# Reading substitutions in a minibinder against a Thiolapillus protein

The target is a sulfotransferase domain-containing protein from Thiolapillus sp., possibly a single domain of it: MDSKSPKGILVTGAPRSGTSWVGRMLSLASDTNYLHEPLNNQFAVKTFHEEPFPYWFMYLSKDNQDAYLKKISRMIGLQPGPRISKKGKQIPVIKDPIAVFSSEWLANTYDLDVVFLVRHPGAVIKSILTLEWNTKPKIFFRQRPLMDAYLSEYEAELREYQNLDNKLAQAALMWKMIYHAAHIFQERNPNWIFMRHEDLCGDPVEKFSTIFSNIGLDFTEQIGQDIMDYSSSSNPVQPANHWDIRRNSRSNIDAWHNYFSRDQISEIRALVEPISSHYYQDNEWPLA

The starting design is a minibinder of 64 residues: MSEFEKLKKFFKKYLEMIIDGFYYSKAQRKLARKGLKQLEKVKNEKELDKLMDDFFKRLDKLFG

The site combines a target helix bearing Asn41, Gln42, Val45 and Lys46, a loop from His49 to Phe57, and a stretch from Leu131 to Arg142. The binder lays its first helix along the His49 loop, reaches toward the target's Trp56 and Trp133 with the loop that follows, and meets the target's Gln42 and Lys46 with its third helix.

All structures and binding effects here are computed rather than measured, so they may be mistaken. Each variant is compared with the reference, the best design up to that point, beginning with the starting design.

## 1. What does I18L do?

I18L leaves predicted binding unchanged. Ile18, in the binder's first helix, only grazes the target's Trp56, and leucine does the same. The binder's Tyr24 picks up a hydrogen bond to the target's Asn40, to no evident benefit. Exchanging similar hydrophobic side chains at the fringe of the interface seems to matter little, and Ile18 stays.

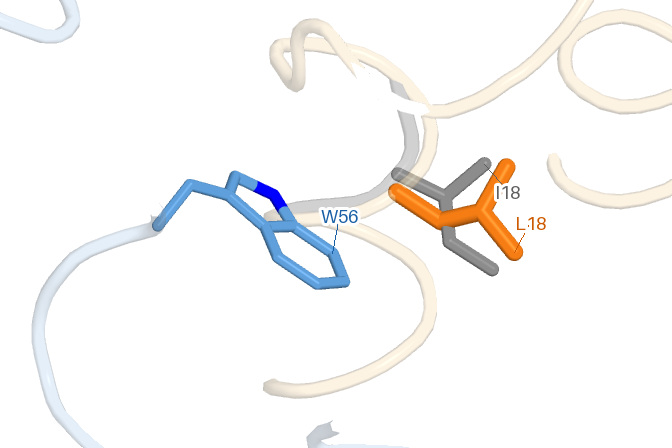
I18L beside the target's Trp56, with the old side chain gray, the new one orange and target residues blue. These views use one predicted model apiece and draw its polar contacts as dashes; some don't hold up in repeat predictions, and the text doesn't count them.

## 2. How does the design respond to K13E?

With K13E, predicted binding is greatly reduced. Lys13, in the first helix, forms a salt bridge with the target's Glu51 and rests against its Pro52. The variant has no reliable pose, so its contacts cannot be read. A likely cause is repulsion, since the substitution puts a negative charge where it would face Glu51. Lys13 is kept.

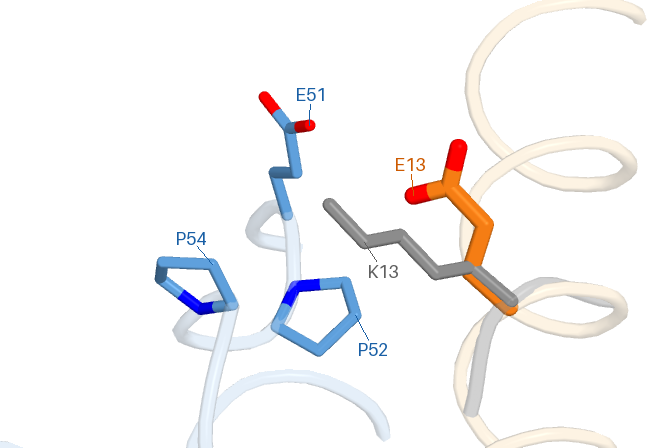
K13E laid onto the reference's pose, with the target's Glu51, Pro52 and Pro54.

## 3. What comes of Y23L + S25N?

Predicted binding is improved by Y23L + S25N. Both positions lie in the loop after the binder's first helix. Tyr23 packs against the target's Pro15, Ile98 and Trp133 and hydrogen bonds to its Glu37. Of these, Leu23 keeps only Trp133, but it adds a backbone-to-backbone hydrogen bond with the target's Asn134. Ser25 merely brushes the target's Leu131, Glu132 and Trp133, whereas Asn25 settles against Glu132.

Elsewhere, the binder's Phe63 gains packing on the target's Trp133, while its Asp60 loses a hydrogen bond to the target's Gln42 and a salt bridge with Lys46. The loop may now sit more snugly along the target's backbone, though neither substitution can be credited alone. This variant becomes the reference.

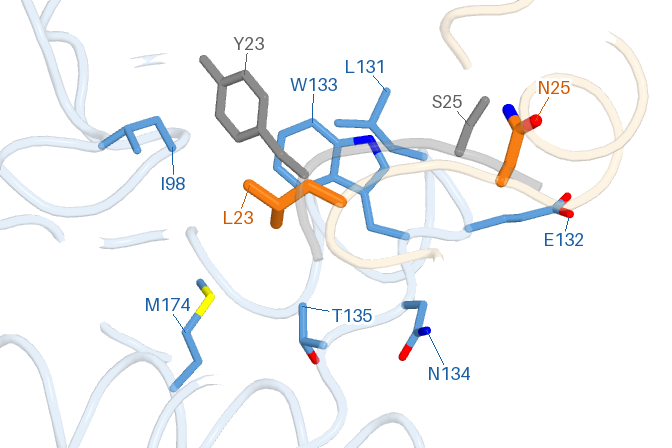
Y23L + S25N with the target's Ile98, Leu131 to Thr135, and Met174.

## 4. Where does F56Y + D60Q lead?

F56Y + D60Q leads to sharply reduced predicted binding. In the binder's third helix, Phe56 lies against the target's Gln42 and Lys46, which Asp60 now hardly reaches. The variant adds a hydroxyl to the ring and removes the neighboring negative charge. No trustworthy pose emerges, and this pair alone cannot show which change is responsible. Neither is carried forward.

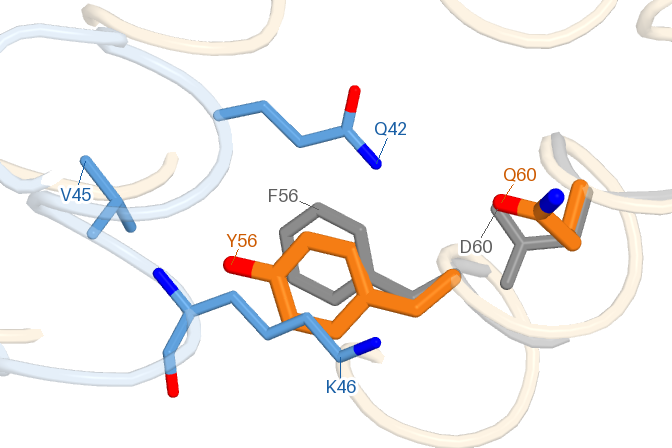
F56Y + D60Q laid onto the reference's pose, near the target's Gln42, Val45 and Lys46.

## 5. What is the effect of Y24E + F63M?

Under Y24E + F63M, predicted binding is essentially unchanged. The binder's loop residue Tyr24 hydrogen bonds to the target's Gln42 and packs against its Trp56. Glu24 gives up both for a backbone hydrogen bond with the target's Asn134. Near the binder's C-terminus, Phe63 covers the target's Leu131 and Trp133, while Met63 only skims Gln42.

The binder's Leu59 now packs on Gln42, and its Asp60 regains the salt bridge with the target's Lys46. These gains may offset the lost aromatic contacts. The reference stands.

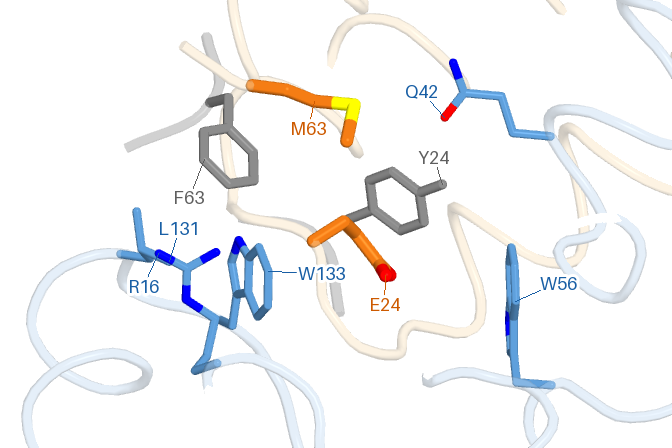
Y24E + F63M with the target's Arg16, Gln42, Trp56, Leu131 and Trp133.

## 6. How does F10G fare?

F10G reduces predicted binding. From the first helix, Phe10 spreads its ring across the target's His49, Glu50, Glu51 and Pro52. Glycine, with no side chain, retains just a faint touch on Pro52, and the binder's Phe11 loses the target's Val45. New contacts from the binder's Met17, Leu59 and Asp60 do not compensate. The lost packing is the probable cause, and glycine's flexibility may also loosen the helix. Phe10 remains.

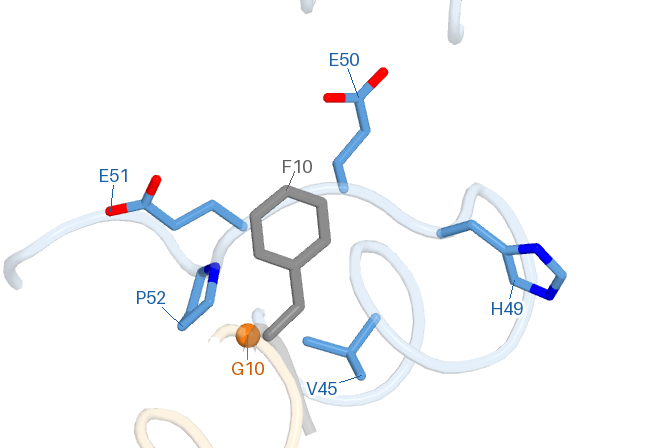
F10G with the target's Val45 and His49 to Pro52.

## 7. What happens with F56Y alone?

Predicted binding is greatly reduced by F56Y alone, again without a dependable pose. This substitution is therefore enough to produce the kind of loss seen in variant 4, and the effect of D60Q remains unknown. The binder's Phe56 fits against the target's Gln42 and Lys46, perhaps with no room or partner for an added hydroxyl. The hydroxyl could also disturb the binder's own packing. Phe56 is retained.

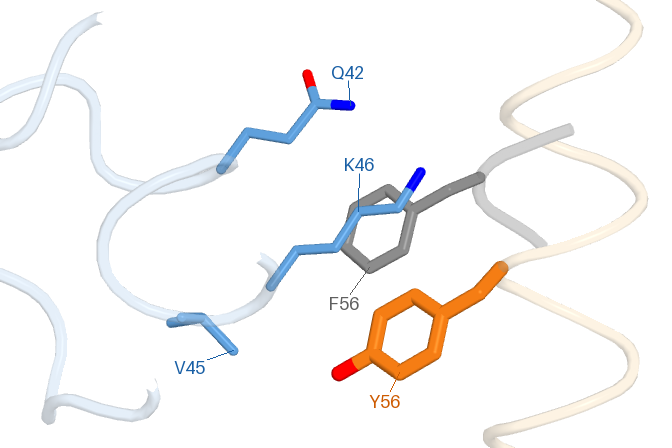
F56Y near the target's Gln42, Val45 and Lys46.

## 8. What does F10Y + L23E bring?

F10Y + L23E brings reduced predicted binding. The binder's Tyr10 still covers the target's Glu50, Glu51 and Pro52 but loses His49. Glu23 keeps the backbone hydrogen bond with the target's Asn134, yet lacks leucine's packing on Trp133. The binder's Tyr14 also leaves the target's Trp56, while the Asp60 salt bridge returns.

A carboxylate plausibly suits the hydrophobic surroundings of Trp133 poorly, but the two effects cannot be separated here. Both substitutions are dropped.

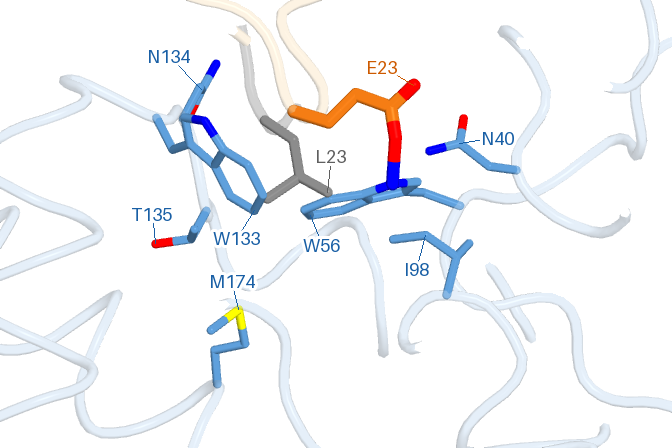
L23E with the target's Asn40, Trp56, Ile98, Trp133 to Thr135, and Met174.

## 9. How does K13Q compare?

Predicted binding stays unchanged with K13Q. The binder's Gln13 keeps the packing on the target's Pro52 but cannot form lysine's salt bridge with Glu51. Elsewhere, the binder's Asp60 pairs with the target's Lys46 again. Read alongside K13E, this suggests that a positive charge at position 13 is dispensable, while a negative one is harmful. The reference keeps Lys13.

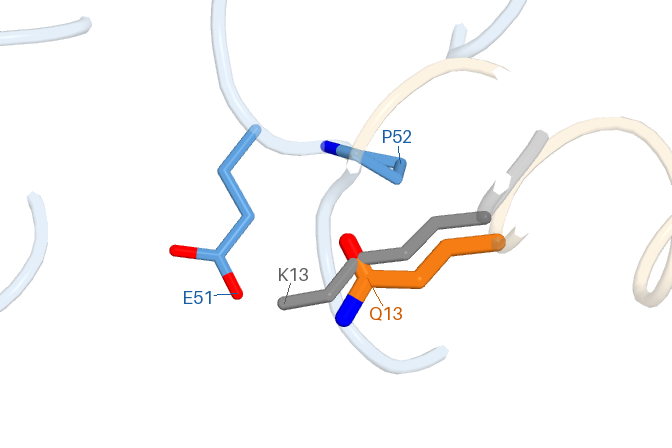
K13Q beside the target's Glu51 and Pro52.

## 10. What follows from F10I + F22L?

For F10I + F22L, predicted binding is reduced. The binder's Ile10 holds the target's Glu50 and Glu51 and reaches Val45, but gives up His49 and Pro52. In the binder's loop, Phe22 nestles among the target's Trp56, Phe57, Thr135 and Ile139. Leu22 keeps the rest of that pocket but trades Trp56 for Met174.

The binder's Phe11 and Tyr14 lose packing too, while Met17 and Asp60 gain contacts. Smaller aliphatic side chains may cover these surfaces less well than rings, though either substitution could account for the loss. Neither is adopted.

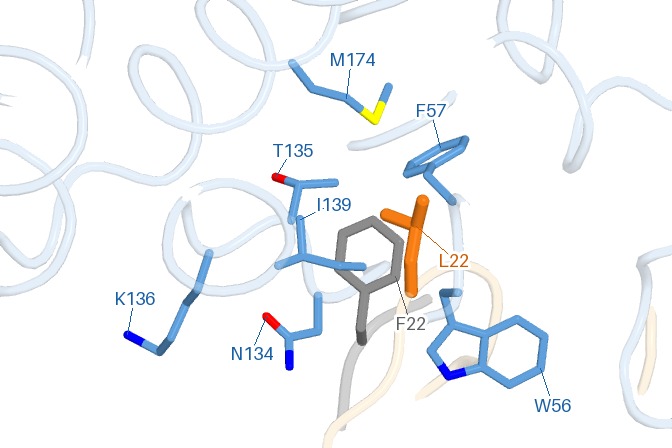
F22L with the target's Trp56, Phe57, Asn134 to Lys136, Ile139 and Met174.

## 11. What does L59T change?

L59T gives reduced predicted binding. Leu59, in the binder's third helix, makes only glancing contact with the target's Gln42, and Thr59 has no lasting contact at all. So small a difference hardly explains the result. Threonine is more polar and less suited to helices, so it may weaken the binder's own structure. Leu59 stays.

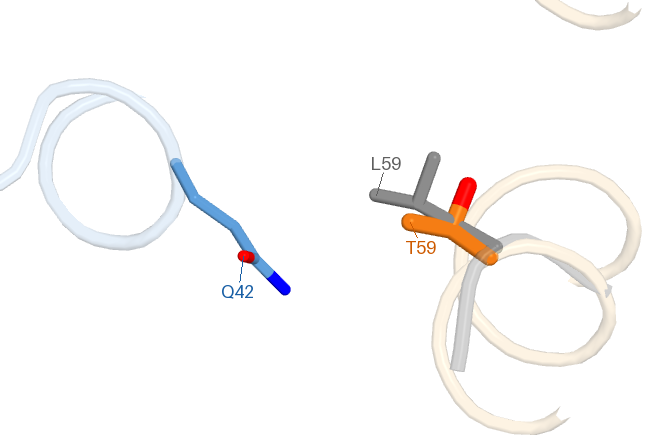
L59T near the target's Gln42.

## 12. How does Y24W turn out?

With Y24W, predicted binding is reduced. The binder's Trp24 packs against the target's Trp56, as tyrosine does, but lacks the hydrogen bond to Gln42, and the Asp60 salt bridge reappears. Variant 5 lost that same hydrogen bond at no net cost, so its absence is an incomplete explanation. The bulkier indole may fit this loop awkwardly. Tyr24 is kept.

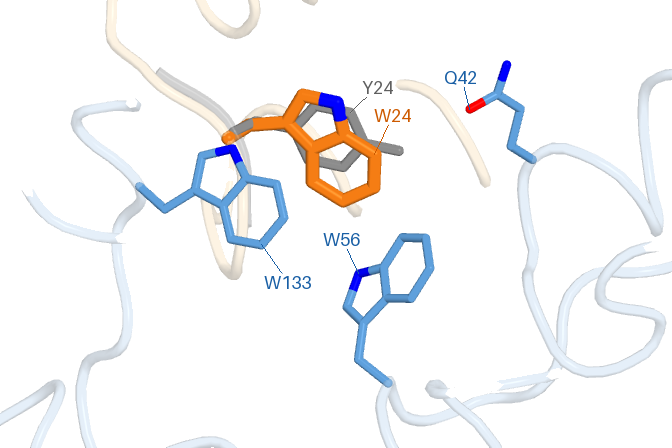
Y24W with the target's Gln42, Trp56 and Trp133.

## 13. What is the result of Y14L?

Y14L improves predicted binding. In the binder's first helix, Tyr14 lies against the target's Asn41, Gln42, Val45 and Trp56. Leu14 lets go of Trp56 but keeps the others, and the binder's Leu59 now packs on Gln42. A compact nonpolar side chain may let the binder settle closer to this target helix, and leucine also favors helical structure. The variant becomes the reference.

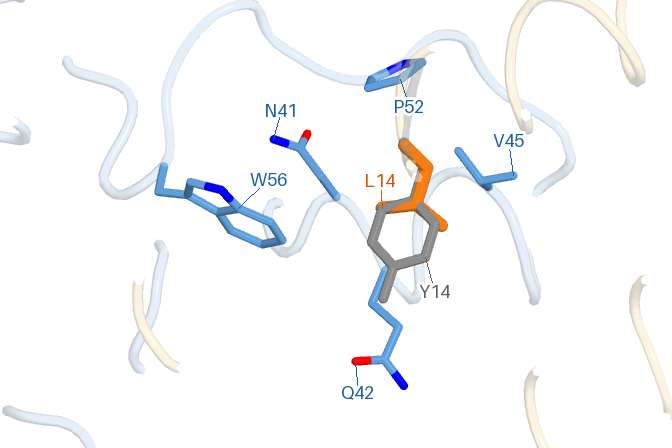
Y14L with the target's Asn41, Gln42, Val45, Pro52 and Trp56.

## 14. What difference does F10M make?

Predicted binding is reduced with F10M. The binder's Met10 reaches the same target residues as phenylalanine, His49 through Pro52. However, the binder's Leu7 loses the target's His49, and its Phe11 loses Val45. A rigid, flat ring may seat this part of the helix in a way that a flexible chain cannot. Phe10 stays in place.

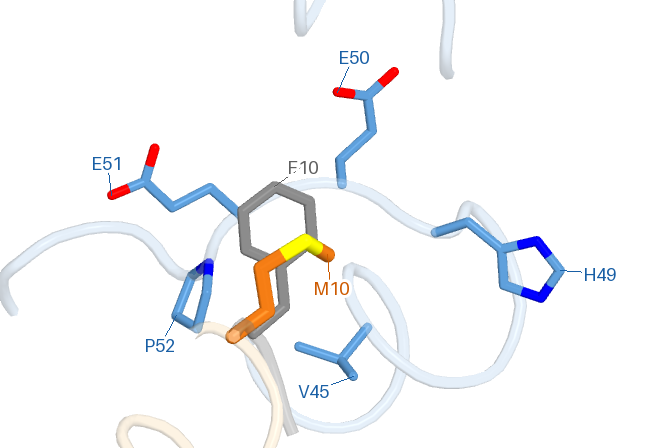
F10M with the target's Val45 and His49 to Pro52.

## 15. What happens with L23I?

L23I leaves predicted binding effectively unchanged. In the current reference, the binder's Leu23 packs on the target's Trp133 and makes backbone hydrogen bonds with Trp133 and Asn134. Ile23 preserves the packing and the Asn134 bond, loses the Trp133 bond and adds contact with the target's Trp56. Either branched hydrophobic side chain appears to serve, and Leu23 remains.

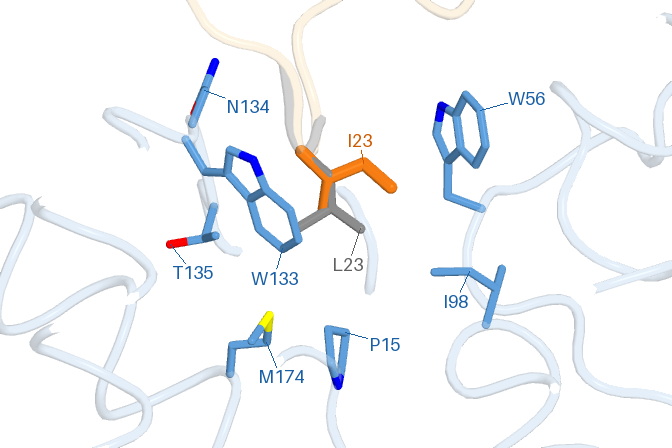
L23I with the target's Pro15, Trp56, Ile98, Trp133 to Thr135, and Met174.

## 16. How does F10Y + L23F fare?

F10Y + L23F yields unchanged predicted binding. This time the binder's Tyr10 covers the target's His49 through Pro52, just as phenylalanine does. Phe23 keeps leucine's contacts and extends to the target's Pro15, Trp56, Phe57 and Ile98.

The broader packing brings no net gain, so both substitutions may be neutral, or they may cancel. The contrast with variant 8 casts suspicion on Glu23, although the reference has since changed at position 14. Neither substitution is kept.

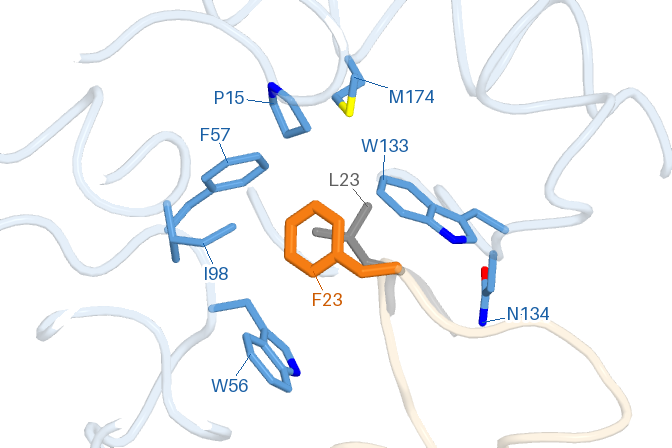
L23F with the target's Pro15, Trp56, Phe57, Ile98, Trp133, Asn134 and Met174.

## 17. What comes of F10L?

F10L results in reduced predicted binding. The binder's Leu10 touches the target's Glu50 and Glu51 but misses His49 and Pro52, which phenylalanine covers. The binder's Phe11 also loses the target's Val45, as it does with glycine, isoleucine or methionine at position 10. Hydrophobicity alone seems insufficient here, and Phe10 is retained.

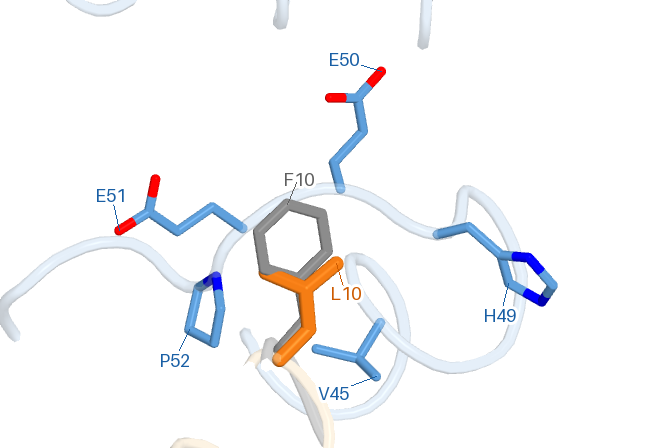
F10L with the target's Val45 and His49 to Pro52.

## The resulting design

Variant 13 is the best overall. It carries Y14L + Y23L + S25N, has a confidently modelled interface, and shows improved predicted binding over the start.

Its sequence is: MSEFEKLKKFFKKLLEMIIDGFLYNKAQRKLARKGLKQLEKVKNEKELDKLMDDFFKRLDKLFG

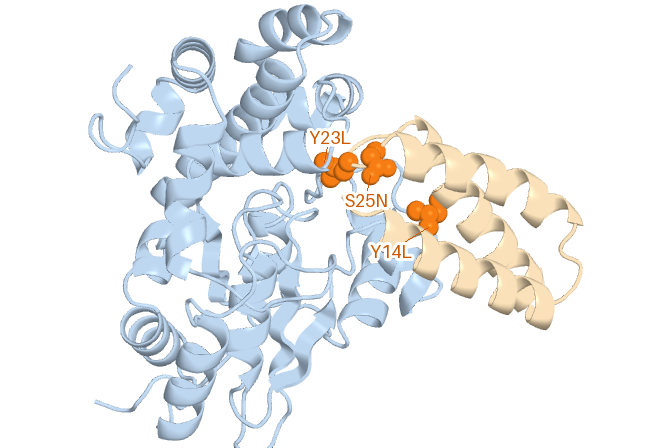
The final complex, with the target pale blue, the binder pale orange and the side chains that differ from the start as orange spheres.

## What this target wants from a binder

Along the binder's first helix, the predictions favor phenylalanine at position 10, spanning the target's His49 to Pro52. Glycine, methionine and leucine each reduce predicted binding, while tyrosine appears only in pairs, with mixed results. Position 13 accepts lysine or neutral glutamine opposite the target's Glu51. Position 14 prefers leucine to tyrosine against the target's Asn41, Gln42 and Val45. The binder's Met17 on the target's Tyr55 and Trp56, and its Asp20 paired with the target's Lys138 and Arg142, belong to the final interface but are never varied.

In the binder's loop, the favored arrangement places Phe22 in the pocket by the target's Trp56, Phe57 and Ile139, although its only replacement comes in a pair. Position 23 suits a hydrophobic side chain on the target's Trp133, with its backbone bonded to Asn134. Tyr24 and Asn25 complete the loop, the latter adopted together with Leu23.

In the third helix, the predictions favor Phe56 and Leu59 beside the target's Gln42. Restoring the salt bridge from the binder's Asp60 to the target's Lys46 never accompanies an improvement.

The predictions argue most strongly against glutamate at binder position 13 and tyrosine at 56. They also disfavor tryptophan at 24, threonine at 59 and, less certainly, glutamate at 23.